# Reading a nanobody's interface with an EthD family reductase

The target is an EthD family reductase from Pseudomonadota, possibly a single domain of the protein.

Target sequence: MADKTYWKILLLMKRKPGTTMAQFEDYYENHHVPLCRPYMQGIARYFRRYLTPQPHAESGTCEELPYDVISEMWFEDEATFQGTLGYITTTVMPDEVVQDELKFFHRPTMRIATVVERETDMSV

The binding site spans helical residues Pro38, Tyr39 and much of Ala79 to Thr90, strand residues Met73 and Phe75, and neighbouring loops. The binder was a 126-residue nanobody, numbered sequentially along its chain.

Starting nanobody: QVQLQESGGGLVAAGGSLRLSCAASGNTSGIVVMGWYRQAPGKERELVASINDEGRTNYADSVKGRFTISRDNAKNTVYLAMASLKPEDTAVYYCAAFAPRIVGGRPLPFNTIFYWGQGTQVTVSS

Computed backbone of the complex, before any changes:
Amino acid sequence: MADKTYWKILLLMKRKPGTTMAQFEDYYENHHVPLCRPYMQGIARYFRRYLTPQPHAESGTCEELPYDVISEMWFEDEATFQGTLGYITTTVMPDEVVQDELKFFHRPTMRIATVVERETDMSV
Amino acid sequence: QVQLQESGGGLVAAGGSLRLSCAASGNTSGIVVMGWYRQAPGKERELVASINDEGRTNYADSVKGRFTISRDNAKNTVYLAMASLKPEDTAVYYCAAFAPRIVGGRPLPFNTIFYWGQGTQVTVSS
Repeated sequence: MADKTYWKILLLMKRKPGTTMAQFEDYYENHHVPLCRPYMQGIARYFRRYLTPQPHAESGTCEELPYDVISEMWFEDEATFQGTLGYITTTVMPDEVVQDELKFFHRPTMRIATVVERETDMSV
Repeated sequence: QVQLQESGGGLVAAGGSLRLSCAASGNTSGIVVMGWYRQAPGKERELVASINDEGRTNYADSVKGRFTISRDNAKNTVYLAMASLKPEDTAVYYCAAFAPRIVGGRPLPFNTIFYWGQGTQVTVSS
């Protein structure tokens, strides 16, 4: 029938100064995500998209990006999406989550975004 | 169950003021966030302002400096003071309340029960 519609929240995050991307990914995947799992009921799909700088023809360099990861939370229904967005934009996450974030994120750089998607039909 | 009762909408001239109220009743003990959303014809519903149970607020950029949200936790009531109203503020305004589900003693931020009011029309004439 139609493609499944998701509502999406993006978290844009930078690693804590003095950590490598390998250390950052290891901690996020193997420590932080498992710690957060009991809190994450309601999310339909959850991605961590680690960014690798690539050269651009004009810039000519693989300079440091402003963020190291885009973490995506996808919701199957609007009500759950709106409830989550309302919570995370106004209320501090549970203390054990915040304390764990301080170990590997640069929290002042963290940003929350929602998306408007526009798709071009490439079949024509 | 939570019921939300809005009041205070109406017709007002540009530059004018309105004050919206919303009282929550029923099982209100789990409500953490209350707020106001609005939807103009042909547009998506958007956040206007929200306030949590500790008084921390969030405002849409389009209303900052003109609207003030406040909350009386003892009465489970949220207020939206709207000043310097513009025709672009014309919309149905919905009260909202957010209660995270609790499982095993933990709040689930990503599984938050969402309650809407029926909406109140605000019309700002030019």

All structures and outcomes here were computed, and none was checked by experiment. Each round applied substitutions to the baseline, the best nanobody so far.

## CDR3 against the helices

Round 1 tried Arg106→Tyr, where the binder's arginine lay against target Pro38 and Tyr39. Predicted binding deteriorated. The variant could not be placed reliably, perhaps because a stiff ring cannot follow this surface as a flexible arginine can.

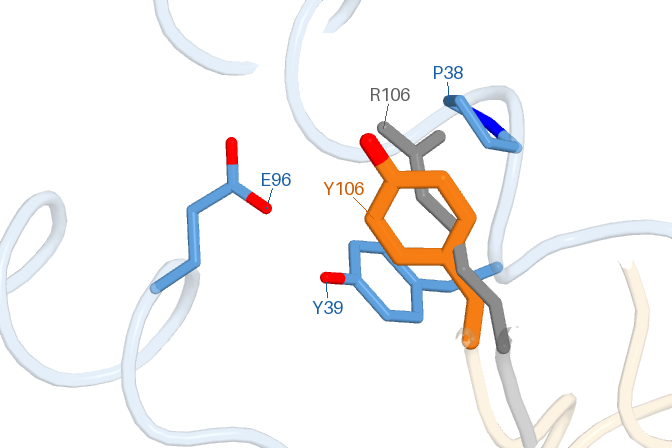
Arg106→Tyr near target Pro38, Tyr39 and Glu96, with the old side chain gray, the new one orange and target residues blue. These views use one predicted model apiece and draw its polar contacts as dashes; the text counts only contacts that most of the models share.

Round 2 made Pro100→Leu, replacing a proline that rested on target Tyr87. The computed call was worse, and no dependable pose emerged. Proline may both fit the aromatic ring and hold CDR3 in shape.

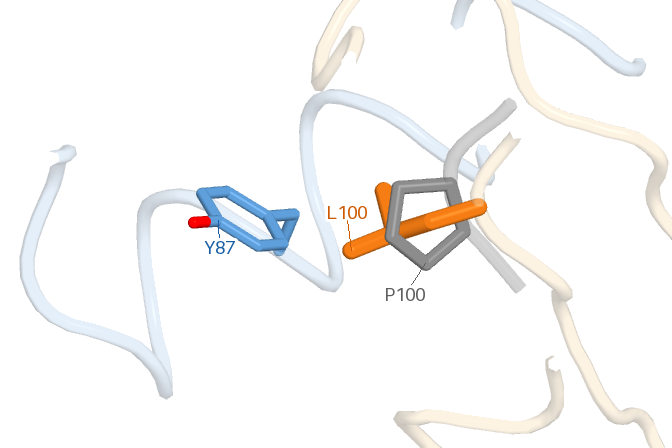
Pro100→Leu beside target Tyr87.

Round 3 combined Phe110→Ile/Thr112→Leu. The phenylalanine sat among target Met40, Ile43, Met73, Thr84 and Met93, its backbone hydrogen-bonded to Thr84, while the threonine met Gly83. The binder was predicted to be looser than the baseline, and its placement was uncertain. Isoleucine may underfill that largely hydrophobic pocket, though either substitution could be responsible.

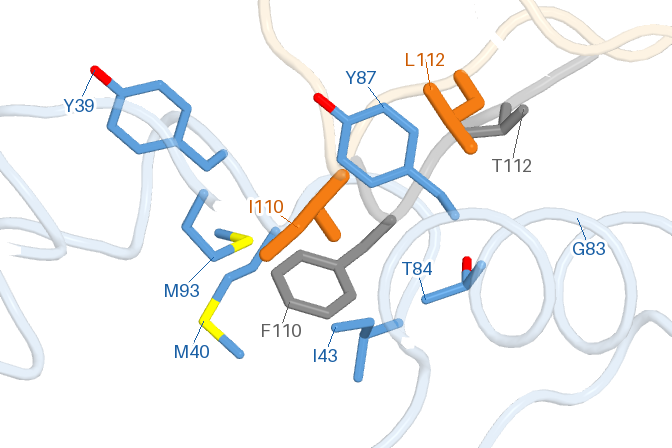
Phe110→Ile/Thr112→Leu with target Met40, Ile43, Gly83, Thr84 and Met93.

## The edges of the interface

Round 4 brought Arg56→Pro/Ile113→Thr/Phe114→Val. In CDR2, Arg56 grazed target Thr90 and Val92. In CDR3, Ile113 had no consistent contact, and Phe114 skimmed target Ala79, Gln82 and Gly83. Predicted binding improved greatly, and this became the baseline.

Pro56 made no lasting contact, Thr113 brushed Gly83, and Val114 settled against Gln82 and Gly83. Binder Val33 and Thr112 also reached target Tyr87, and binder Leu47 met Thr90. A smaller residue at 114 may have let the helix sit closer, but this round could not apportion credit.

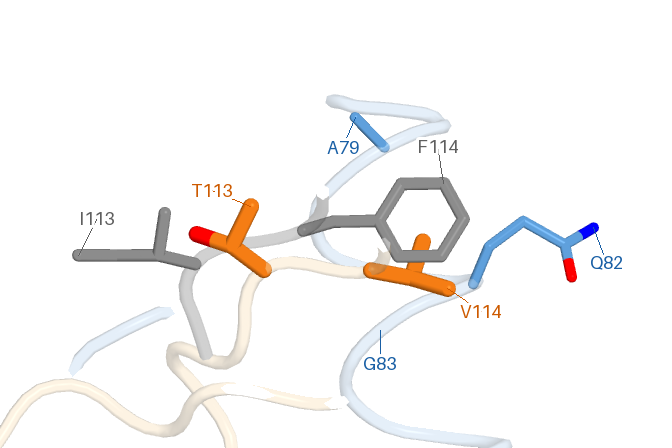
Phe114→Val and Ile113→Thr near target Ala79, Gln82 and Gly83.

Round 5 tried Arg106→Ile/Val114→Gln, whose old side chains touched target Pro38 and Tyr39, and Gln82 and Gly83, respectively. The model's call was worse. Ile106 kept only Tyr39, Gln114 shifted to Ala79, and binder Thr112 lost Gly83. Weaker packing at either edge could explain the result.

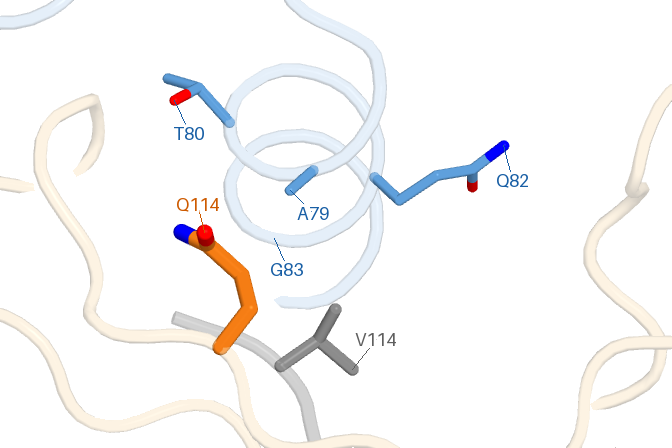
Val114→Gln with target Ala79, Thr80, Gln82 and Gly83.

## Around Tyr39 and the Gly83 helix

Round 6 paired Pro100→Ala/Leu108→Arg. The proline had contacted target Tyr87, and the leucine Tyr39 and Gln41. The variant was expected to bind far more loosely, and no trustworthy pose was found. Losing proline's rigidity or putting a charge in leucine's place could each have contributed.

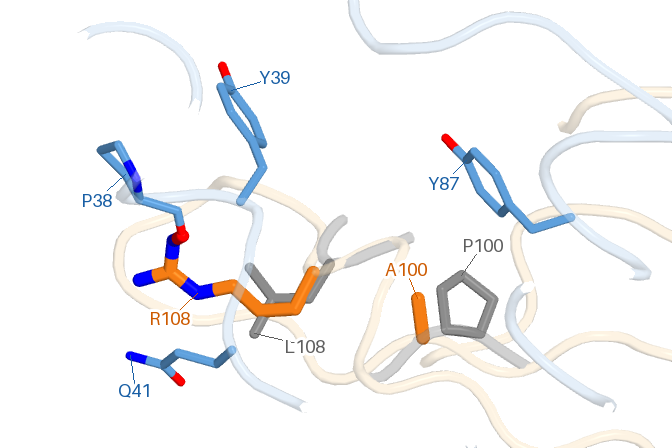
Pro100→Ala/Leu108→Arg with target Pro38, Tyr39, Gln41 and Tyr87.

Round 7 made Ser50→Ala/Phe98→Ile/Thr112→Asp. Ser50 had touched target Thr90, Phe98 had covered Gly83 and Gly86, and Thr112 had met Gly83 and Tyr87. Modelled binding deteriorated.

Ile98 still covered the glycines, but Ala50 only brushed Gly86 and Thr90. Asp112 traded its packing for a hydrogen bond to the backbone of target Thr84, and binder Tyr37 and Arg45 bonded to Gln82. These polar gains apparently did not repay the lost packing.

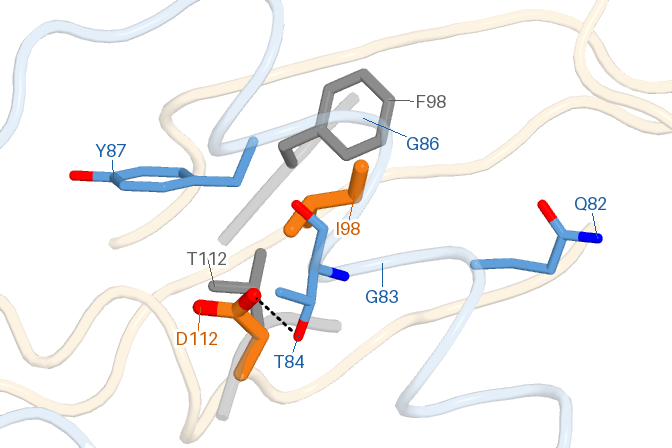
Thr112→Asp and Phe98→Ile along target Gln82, Gly83, Thr84, Gly86 and Tyr87.

Round 8 tested Leu108→Pro alone, removing the side chain that lay on target Tyr39 and Gln41. The computed verdict was far worse, with no reliable placement. Together with the arginine variant, this suggests a need for leucine's nonpolar reach; proline might also distort the loop.

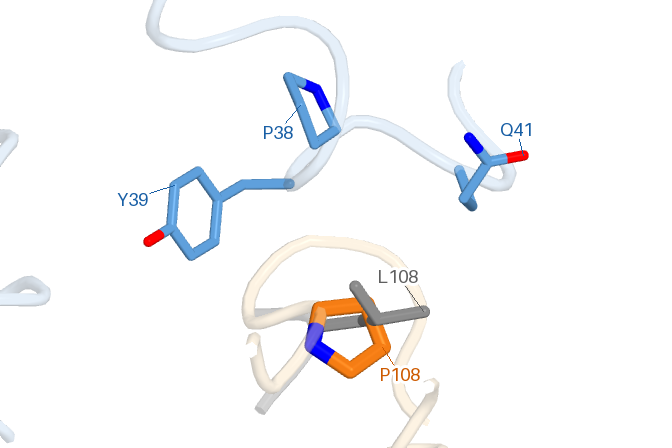
Leu108→Pro beside target Pro38, Tyr39 and Gln41.

Round 9 combined Asn58→Ser/Pro100→Ala. The asparagine had hydrogen-bonded to the backbone of target Thr89, and the proline had rested on Tyr87. The binder was predicted to be much looser. Neither replacement held a steady contact, and binder Val33 also lost Tyr87. Both new side chains may be too small to reach, though their effects were not separated.

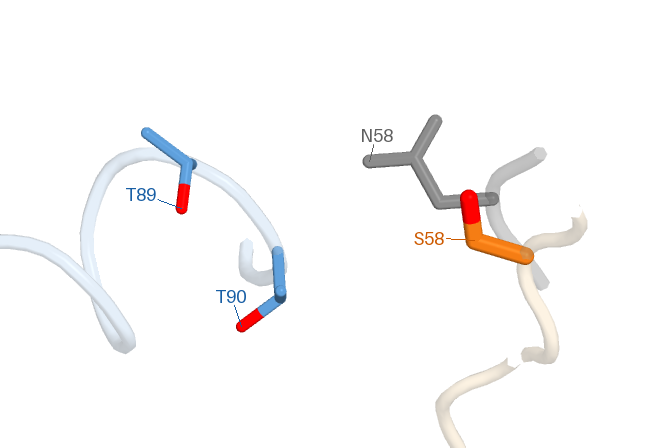
Asn58→Ser near target Thr89 and Thr90.

## The hydrophobic pocket and its rim

Round 10 tried Asn52→Tyr/Phe110→Asn. Asn52 had only grazed target Thr91, whereas Phe110 filled the pocket of Ile43, Met73, Phe75, Thr84 and Met93. Predicted binding deteriorated sharply, leaving no credible pose. A small polar amide probably suits this greasy pocket poorly, although the tyrosine may share the blame.

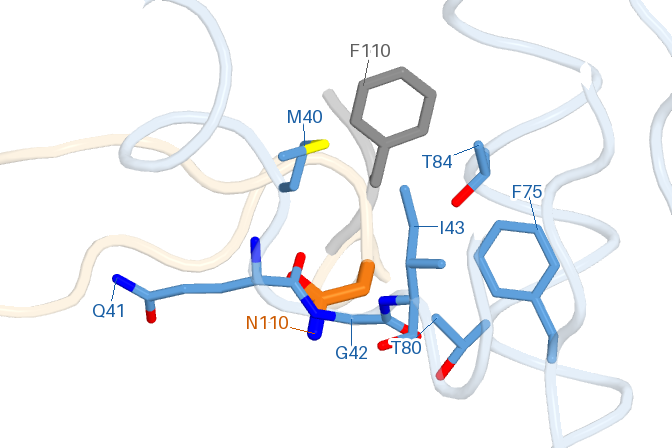
Phe110→Asn, laid onto the earlier design's pose, with target Met40, Ile43, Phe75 and Thr84.

Round 11 made Phe98→Asn, replacing the ring over target Gly83 and Gly86. The model's call was far worse. Asn98 touched Gly83 and hydrogen-bonded to its backbone but lost Gly86, while binder Leu47 and Ser50 left Thr90. Glycines leave a flat patch on a helix, which a broad nonpolar side chain probably covers better.

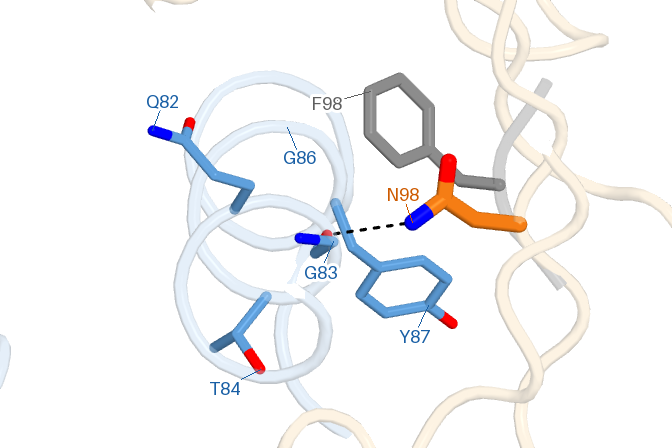
Phe98→Asn against target Gln82, Gly83, Thr84, Gly86 and Tyr87.

Round 12 paired Phe110→Gly/Val114→Lys, changing the pocket residue and the valine on target Gln82 and Gly83. The binder was expected to be far looser, and it could not be docked with confidence. Glycine would leave the pocket empty, a plausible cause, though lysine's effect was not isolated.

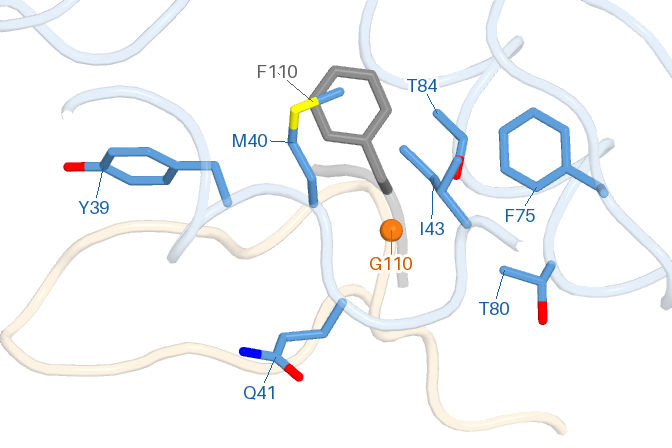
Phe110→Gly with target Tyr39, Met40, Ile43, Phe75 and Thr84.

Round 13 tried Phe110→Tyr in the same pocket. Predicted binding improved, and the variant became the baseline. Tyr110 kept target Ile43, Met73, Phe75, Thr84 and Met93, along with the backbone hydrogen bond to Thr84. Retaining an aromatic ring probably preserved the fit, but the unchanged contacts do not explain the gain.

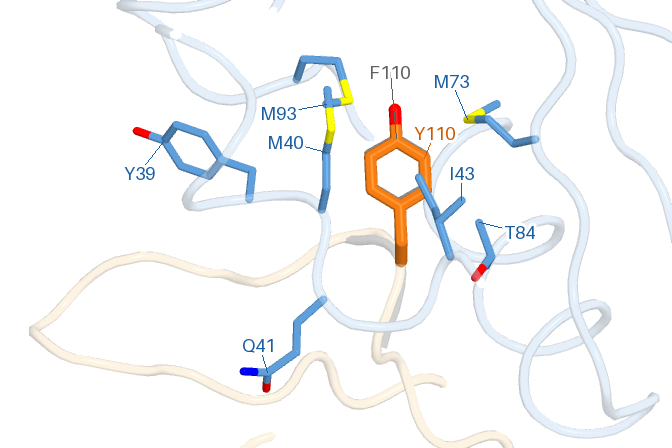
Phe110→Tyr among target Met40, Ile43, Met73, Thr84 and Met93.

## CDR2 and the flanks of CDR3

Round 14 made Pro56→Ser/Pro100→Tyr/Thr112→Leu. In this baseline, Pro56 brushed target Thr90, Pro100 met Tyr87, and Thr112 touched Gly83 and Tyr87. The computed call was far worse.

Ser56 still brushed Thr90. Tyr100 kept Tyr87 and hydrogen-bonded to the Gly83 backbone, while Leu112 exchanged Tyr87 for Thr80, and binder Val33 lost Tyr87 too. Removing two prolines may have relaxed the loops, but no single cause could be assigned.

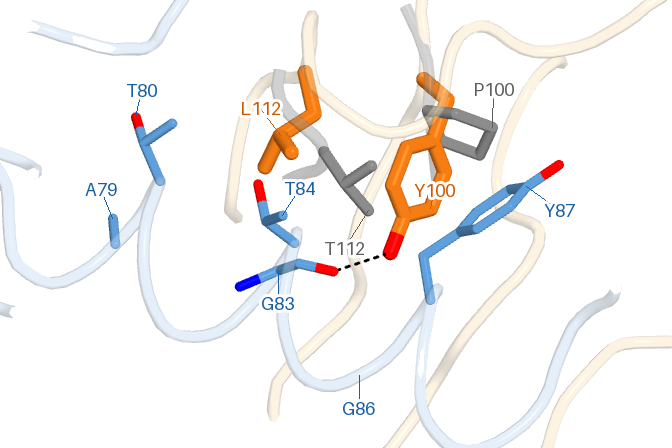
Thr112→Leu and Pro100→Tyr with target Thr80, Gly83, Thr84 and Tyr87.

Round 15 tested Pro56→Arg, restoring the starting residue where proline just reached target Thr90. The binder was predicted to be much looser. Arg56 merely grazed Thr90 and Val92, so contacts hardly account for the drop. The reversal suggests that proline contributed in round 4, perhaps by stiffening CDR2.

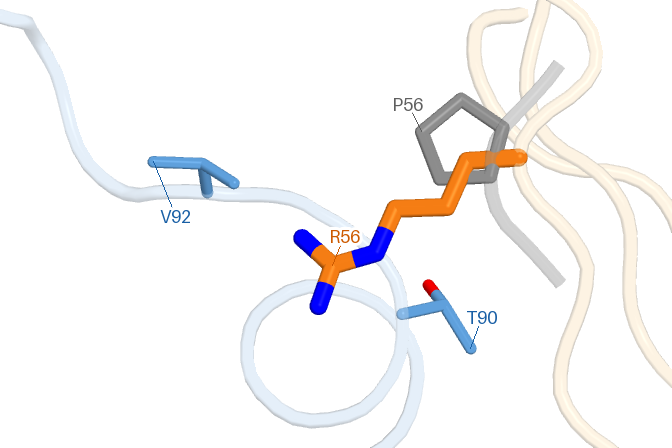
Pro56→Arg near target Thr90 and Val92.

Round 16 combined Val103→Arg/Pro107→Ile. The valine had no stable contact, and the proline lightly touched target Tyr39, Tyr87 and Pro94. Predicted binding improved, and both substitutions were kept. Arg103 brushed Gln41, Ile107 skimmed Tyr39 and Tyr87, and binder Tyr110 gained target Met40. The loop may have seated better in the pocket, though neither substitution was tested alone.

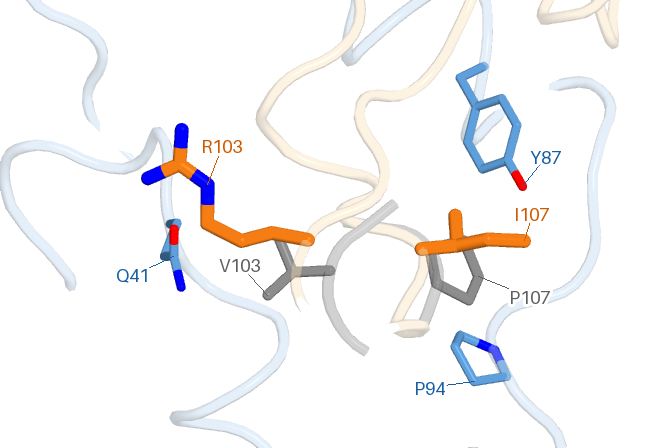
Val103→Arg/Pro107→Ile with target Gln41, Tyr87 and Pro94.

## The complete interface

The round 16 design was the best overall, carrying Arg56→Pro/Val103→Arg/Pro107→Ile/Phe110→Tyr/Ile113→Thr/Phe114→Val. It was predicted to bind far better than the starting nanobody, with a confidently modelled interface.

Final nanobody: QVQLQESGGGLVAAGGSLRLSCAASGNTSGIVVMGWYRQAPGKERELVASINDEGPTNYADSVKGRFTISRDNAKNTVYLAMASLKPEDTAVYYCAAFAPRIRGGRILPYNTTVYWGQGTQVTVSS

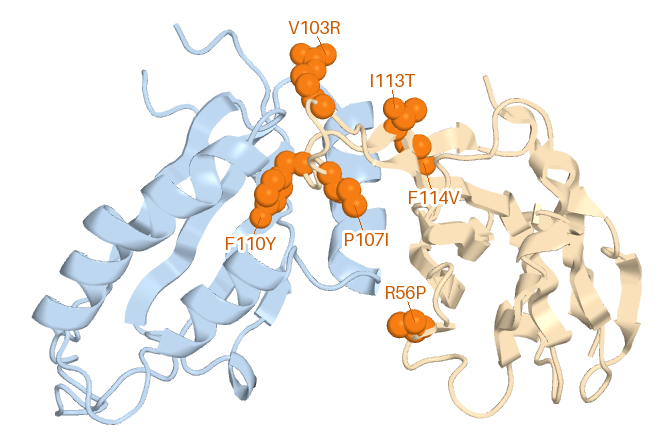
The final complex, with the target pale blue, the binder pale orange and side chains that differ from the start as orange spheres.

## What this target wants

The predictions favor an aromatic residue at binder position 110, with tyrosine ahead of phenylalanine, in the pocket formed by target Met40, Ile43, Met73, Phe75, Thr84 and Met93. Around it, they favor Phe98 over the target's Gly83 and Gly86, Pro100 on Tyr87, and Arg106 and Leu108 along Tyr39. Binder Pro109, never varied, also lay against Tyr39 and Tyr87.

Proline was preferred at binder position 56 despite its minimal contact. Compact Thr112 and Val114 appeared to suit the target helix, and binder Ser50, Asn52 and Asn58 offered hydrogen bonds near target Thr89 to Thr91, though this evidence came from combined substitutions.

The predictions argue against shrinking the pocket residue, replacing Pro56, Pro100, Arg106 or Leu108, and giving up nonpolar coverage of the glycine patch for a hydrogen bond.